Client: The target is a 4'-phosphopantetheinyl transferase domain-containing protein from the Patescibacteria group: MLGIDLVYLPEFEKKLKTFSLERIFLPHELSQNKSKESLVGIFAAKEAFFKAIGKKEDWLSVWIEKNKYGKPEIKTLLFDNKKIEVSISHAGEYVIAIVMIND

The starting binder is a nanobody: QVQLVESGGGSVQAGGSLRLSCAASGYTYSIYAMAWFRQAPGKGDERVAVIRIRSGSTNYADSVKGRFTISQDNAKNTVYLQMNSLKPEDTALYYCASLYYDSSGRPILNWGQGTQVTVSS

The two are predicted to dock like this:
């Protein structure tokens, strides 16, 4: 399963004015990511994950952790026994995330 | 840390009801969410229901919507799964899970031992 999401940072910033961050991000995601650039990366990764599974689930059933090298890893309450790979890239005011899920 | 003990499993005829309990003990005030999963033989895990402890908000798998209800008793650190209109395909080992934060603020996903539910036709 494969999903990709492209996010324009100024549009994400407009959305920040109209919704509660706690509806999208877990407490550790908010405490560890103080910049708009890191939050939009997490947002893009969750969007790509939902595209990979082919349906929208609740935002708080999916979260990002970082390993000791700073590489992002996706965790989820939706299933176990699947391998989830993610990559996030920033360029200018754009963020892209790709998610791959294998049995 | 957090320990989880499930109870309330058993055998029931199709159309019947059961109530599962998951009691949490230990460092329970750091629990963010609790969930029920199930695993049937030859099938993968399915997250059946989740409740966020502070808000009380819930979410359900499509296969159980309208039949199953997750609820909480925070005074007892316990969540329940009320299962109505049971079908043979609901036969599974039901697991409780908790998402809690350790003293370093890391998210930890923990699992109970499970309780068997068998629905005969």
């Amino acid at each position: 399963m494969l999903g990709i999401d492209l996010v324009y940072l100024p549009e994400f910033e407009k959305k920040l004015k109209t919704f509660s961050l706690e509806r999208i991000f877990l407490p550790h995601e908010l405490s560890q990511n103080k910049s708009k650039e890191s939050l939009v990366g997490i947002f893009a990764a969750k969007e790509a994950f939902f595209k990979a599974i082919g349906k929208k689930e609740d935002w708080l059933s999916v979260w990002i952790e970082k390993n000791k090298y700073g590489k992002p890893e996706i965790k989820t309450l939706l299933f176990d026994n699947k391998k989830i790979e993610v990559s996030i890239s920033h360029a200018g005011e754009y963020v892209i995330a790709i998610v791959m899920i294998n049995d | 840390q957090v320990q989880l003990v499930e109870s309330g499993g058993g055998s029931v005829q199709a159309g019947g009801s059961l109530r599962l309990s998951c009691a949490a003990s230990g460092y329970t005030y750091s629990i963010y969410a609790m969930a029920w999963f199930r695993q049937a033989p030859g099938k993968g895990d399915e997250r059946v229901a989740v409740i966020r402890i502070r808000s009380g908000s819930t979410n359900y798998a499509d296969s159980v919507k309208g039949r199953f209800t997750i609820s909480q008793d925070n005074a007892k650190n316990t969540v329940y799964l009320q299962m109505n209109s049971l079908k043979p395909e609901d036969t599974a080992l039901y697991y409780c899970a908790s998402l809690y934060y350790d003293s370093s603020g890391r998210p930890i996903l923990n699992w109970g031992q499970g309780t068997q539910v068998t629905v005969s036709s």

Where do they meet?

Consultant: Every structure and binding effect here is computed, and none is measured. Numbering runs sequentially along each chain, with no antibody scheme. The target presents helix residues P27, H28, L60 and S61, strand residues W63 and E65, and loop residues including L26, D58 and L77 to D80. The binder's CDR3 covers P27, H28, W63 and E65, its CDR2 meets D58 and L60, and its framework rests against L77 to F79.

Client: Each round's swaps go into the incumbent, the best design so far. What happens to binding with N59R?

Consultant: Predicted binding improves, so R59 is kept. In CDR2, N59 only grazes the target's D58, whereas arginine lies against it. A longer, positive side chain plausibly suits that acidic spot. Packing on the target's L77 also passes from the binder's R47 to its A35.

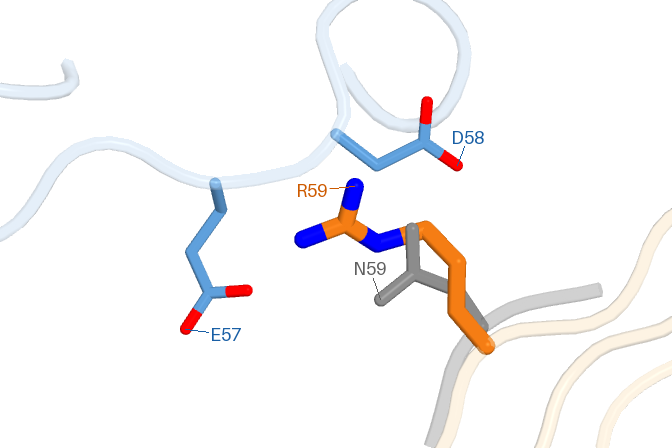
N59R beside target E57 and D58, with the old side chain gray, the new one orange and target residues blue. Throughout, dashed lines are the polar contacts of just the one model drawn; only those that persist from model to model count as bonds in the text.

Client: Does P107T give the target a stronger partner than the incumbent?

Consultant: No, a far weaker one is predicted. P107 in CDR3 sits against the target's H28 and E65, and the threonine variant has no reliable placement. Proline's rigid ring may hold the loop in shape.

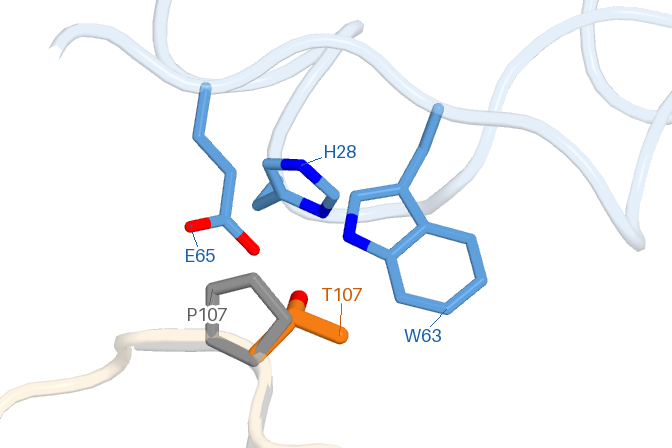
P107T overlaid on the incumbent's pose, with target H28, W63 and E65.

Client: Could S55R cost the binder some grip?

Consultant: Yes, the modelled grip loosens. Neither side chain at this CDR2 position holds a steady contact, and the binder's R52 loses its salt bridge to the target's D58. A second positive charge so close may unsettle R52.

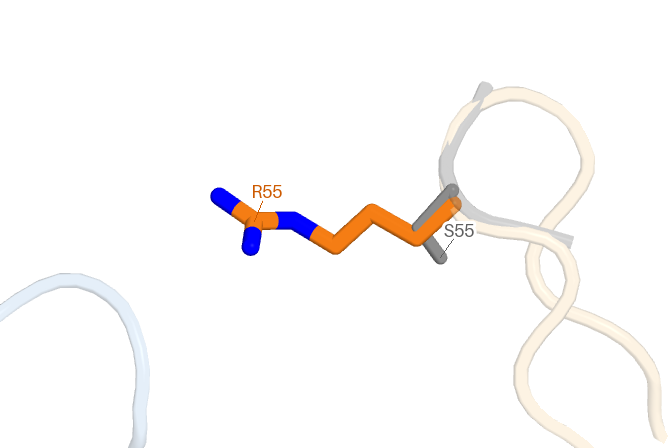
S55R, with no target residue close enough to draw.

Client: Does L99I gain or lose affinity?

Consultant: It loses a great deal of predicted affinity. L99 in CDR3 rests on the target's W63, and with isoleucine no dependable pose emerges. Isoleucine branches nearer the backbone, which may fit poorly here.

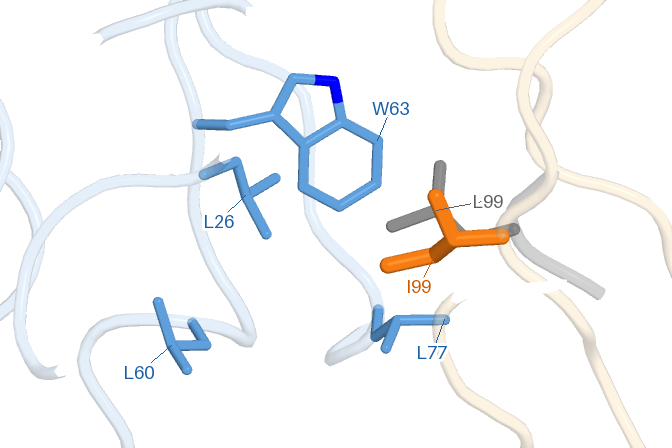
L99I with target L26, L60, W63 and L77.

Client: What does R52Y do to binding?

Consultant: Predicted binding improves greatly, and Y52 joins the incumbent. Arginine at this CDR2 position forms a salt bridge with the target's D58 and leans on L60. Tyrosine keeps the L60 contact and hydrogen-bonds to D58 and S61. A ring with a polar tip seems to suit this mixed greasy and polar patch better.

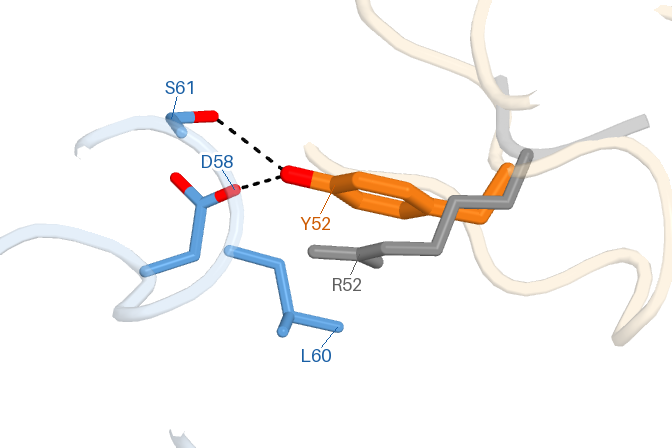
R52Y with target D58, L60 and S61.

Client: Do A33P and Y52F together make a stronger partner?

Consultant: No, a much weaker one is expected, with no trustworthy pose. Phenylalanine lacks the hydroxyl Y52 offers the target's D58 and S61. Proline could distort CDR1, where A33 just brushes the target's L77. Either swap could be responsible.

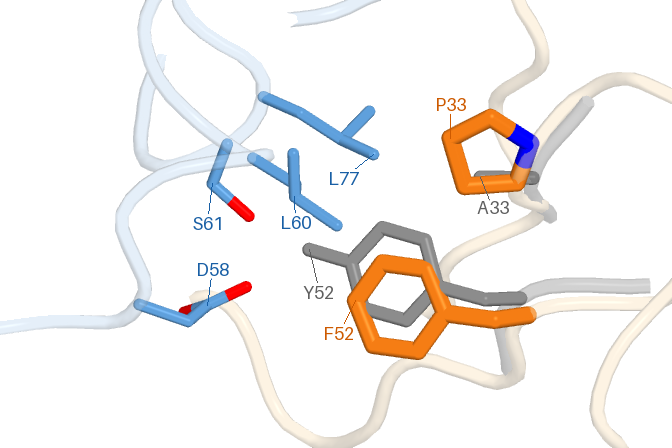
A33P and Y52F overlaid on the incumbent's pose, with target D58, L60, S61 and L77.

Client: Could D102G loosen the grip?

Consultant: No, the computed grip stays about the same, and the incumbent stands. Neither residue at this CDR3 position engages the target steadily. The binder's R47 and Y52 lose hydrogen bonds to the target's S61, and R47 loses one to the L77 backbone, so those bonds may be dispensable.

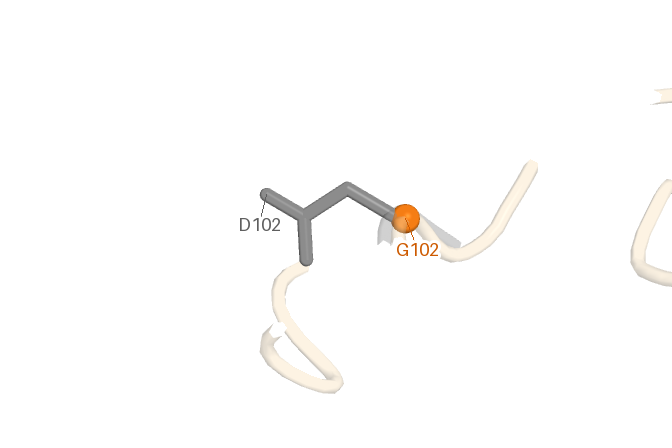
D102G, with no target residue near enough to show.

Client: Does pairing V50Y with Y101W gain or lose affinity?

Consultant: Predicted affinity falls sharply, and the binder finds no convincing position. V50 in CDR2 lightly touches the target's D58 and L77, while Y101 in CDR3 lies against P27 and H28 and hydrogen-bonds to H28. Both swaps add bulk, so crowding is plausible at either site.

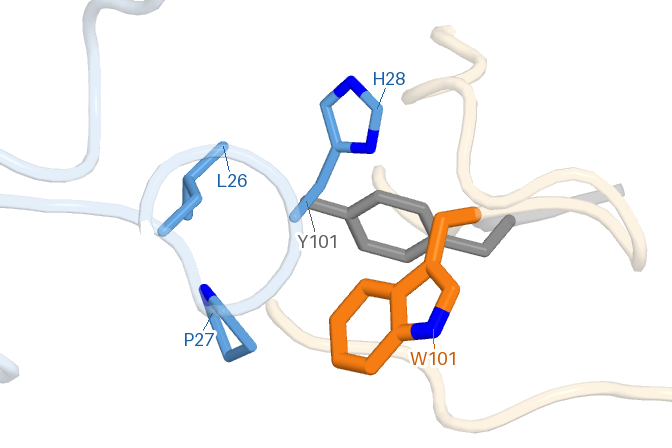
Y101W with target L26, P27 and H28.

Client: What happens with S55R and S57F together?

Consultant: Predicted binding improves, and both are carried forward. Neither CDR2 serine has a steady contact, but R55 reaches the target's E22 and L60, and F57 also settles on L60. Covering that leucine may outweigh losing the same hydrogen bonds as with D102G. S55R alone hurts in the earlier design, but both positions 52 and 57 now differ, so the credit cannot be divided.

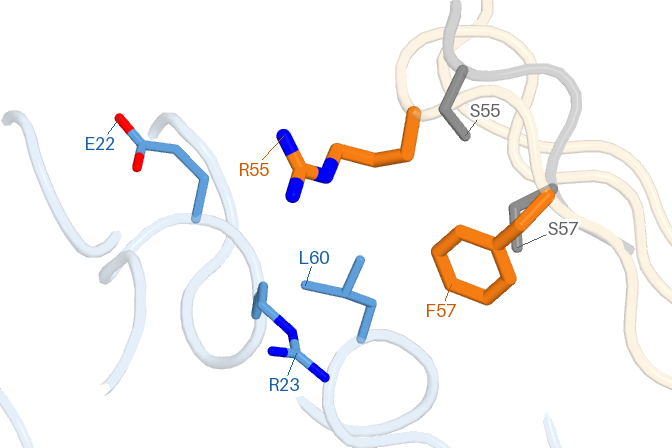
S55R and S57F with target E22, R23 and L60.

Client: Is the P107L variant a stronger partner?

Consultant: No, it is predicted to be far weaker. Leucine keeps the target's H28 but trades E65 for W63, while the binder's L109 moves from W63 to L77. New contacts, including a hydrogen bond from the binder's Y101 to the H28 backbone, do not compensate. As with threonine, the loop may miss proline's shape.

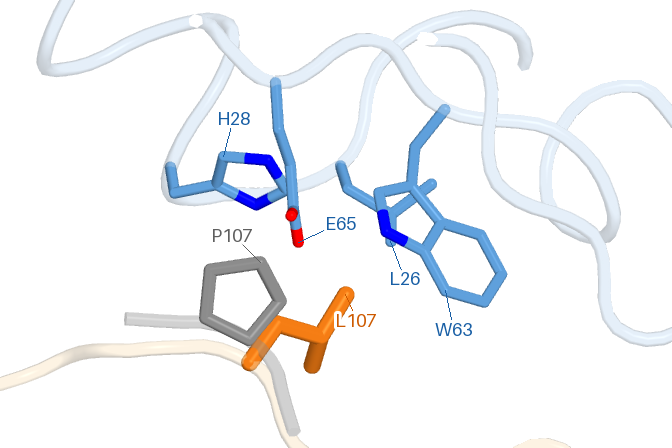
P107L with target L26, H28, W63 and E65.

Client: Could Y101Q cost some grip?

Consultant: Yes, the modelled grip loosens greatly. Glutamine hardly reaches the target's H28, giving up tyrosine's hydrogen bond and its packing on P27 and H28. The binder's Y32 and F57 also leave the target's L26 and L60, respectively. Polarity without a ring appears insufficient.

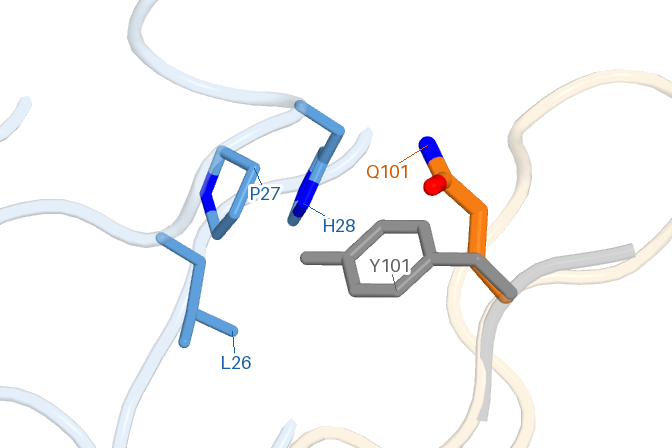
Y101Q with target L26, P27 and H28.

Client: Does G105S gain or lose affinity?

Consultant: Neither; predicted affinity is roughly conserved, and the incumbent stays. Both residues at this CDR3 position only skim the target's H28, so there seems to be room for a small side chain but little for it to do.

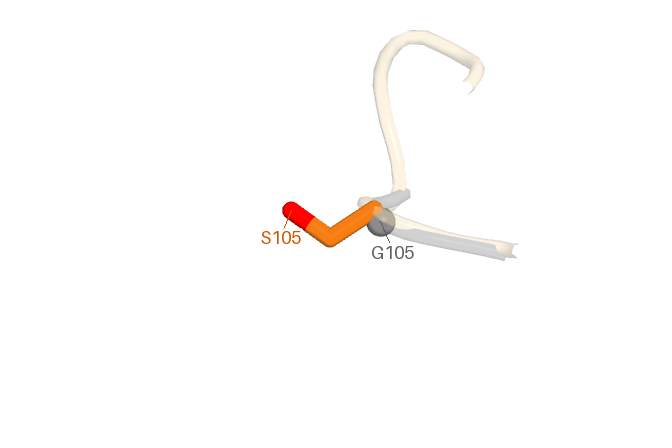
G105S, with no target residue within drawing range.

Client: What does L99I do on the present incumbent?

Consultant: Predicted binding deteriorates, though less severely than before. Isoleucine keeps the target's W63 and adds L77, but the binder's F57 comes off the target's L60. Both attempts suggest that shape matters here as well as hydrophobicity.

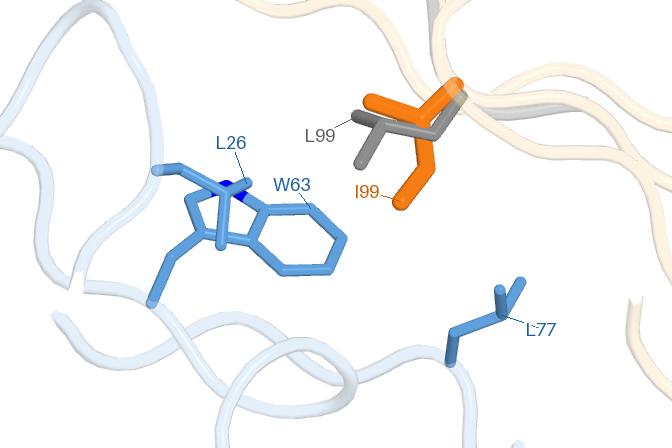
L99I with target L26, W63 and L77.

Client: Do V50P and R59N give a stronger partner?

Consultant: No, a far weaker one is expected. Proline loses valine's light touch on the target, and N59 hydrogen-bonds to the target's E57 instead of lying on D58. D58 also loses its salt bridge with the binder's R47 and its hydrogen bond with Y52, and the binder's D45 sits near the like-charged target D80. Proline may disturb the strand, and removing arginine undoes an earlier gain, but their shares are unknown.

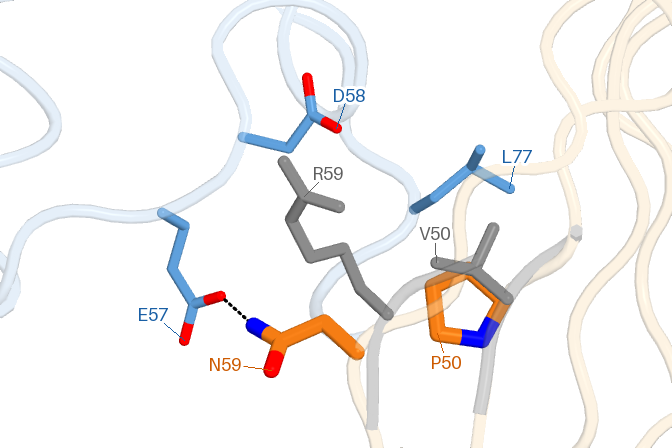
V50P and R59N with target E57, D58 and L77.

Client: Could A35V with Y101P cost the binder its grip?

Consultant: Yes, the computed grip loosens drastically, leaving no credible pose. Valine may crowd the spot where A35 in CDR1 meets the target's L77, and proline removes the aromatic ring and hydroxyl facing P27 and H28. The pair cannot tell us which matters more.

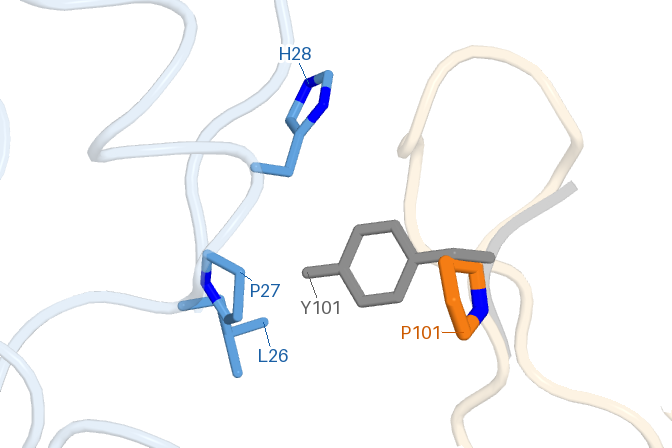
Y101P with target L26, P27 and H28.

Client: Does Y101F gain or lose affinity?

Consultant: It loses predicted affinity, though less than Y101Q does. Phenylalanine still covers the target's P27 and H28 and adds L26, but the hydrogen bond to H28 is gone. The ring seems to do much of the work, with the hydroxyl adding to it.

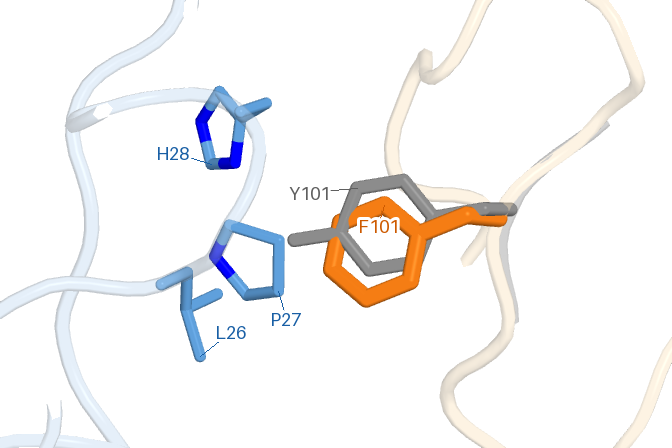
Y101F with target L26, P27 and H28.

Client: Which design comes out best overall?

Consultant: The one carrying R52Y, S55R, S57F and N59R. It is predicted to bind far better than the start, with a confidently modelled interface: QVQLVESGGGSVQAGGSLRLSCAASGYTYSIYAMAWFRQAPGKGDERVAVIYIRRGFTRYADSVKGRFTISQDNAKNTVYLQMNSLKPEDTALYYCASLYYDSSGRPILNWGQGTQVTVSS

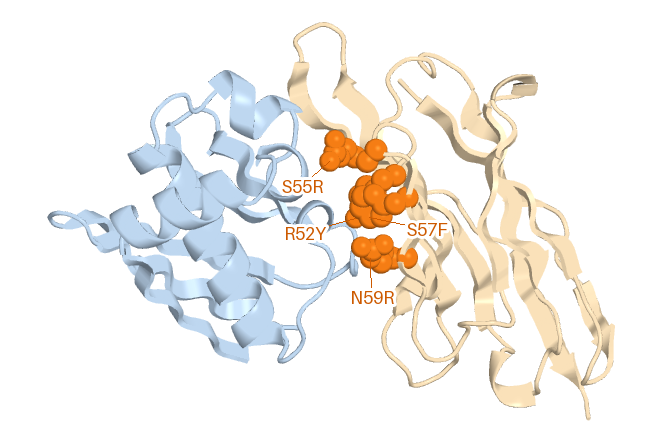
The final complex, with the target pale blue, the binder pale orange and side chains that differ from the start as orange spheres.

Client: So what does this target want from a binder?

Consultant: The predictions favor a CDR2 that wraps the target's D58 and L60: tyrosine at 52 for packing and hydrogen bonding, arginine at 59 beside the acid, and R55 together with F57 over L60. In CDR3 they favor leucine at 99 against the target's W63, tyrosine at 101 against P27 and H28, and proline at 107 against H28 and E65.

Around that core, the binder's A35 and F37 meet the target's L77, and its R47 and D62 form salt bridges with the target's E57 and D58 and with K55, respectively, though no round tests these residues singly. Binder positions 102 and 105 tolerate the small residues tried.

The predictions argue against replacing P107, putting isoleucine at 99, or removing the ring or hydroxyl at 101. Prolines at 33 and 50 and extra bulk at 35 and 50 are suspect too, but are seen only alongside other swaps.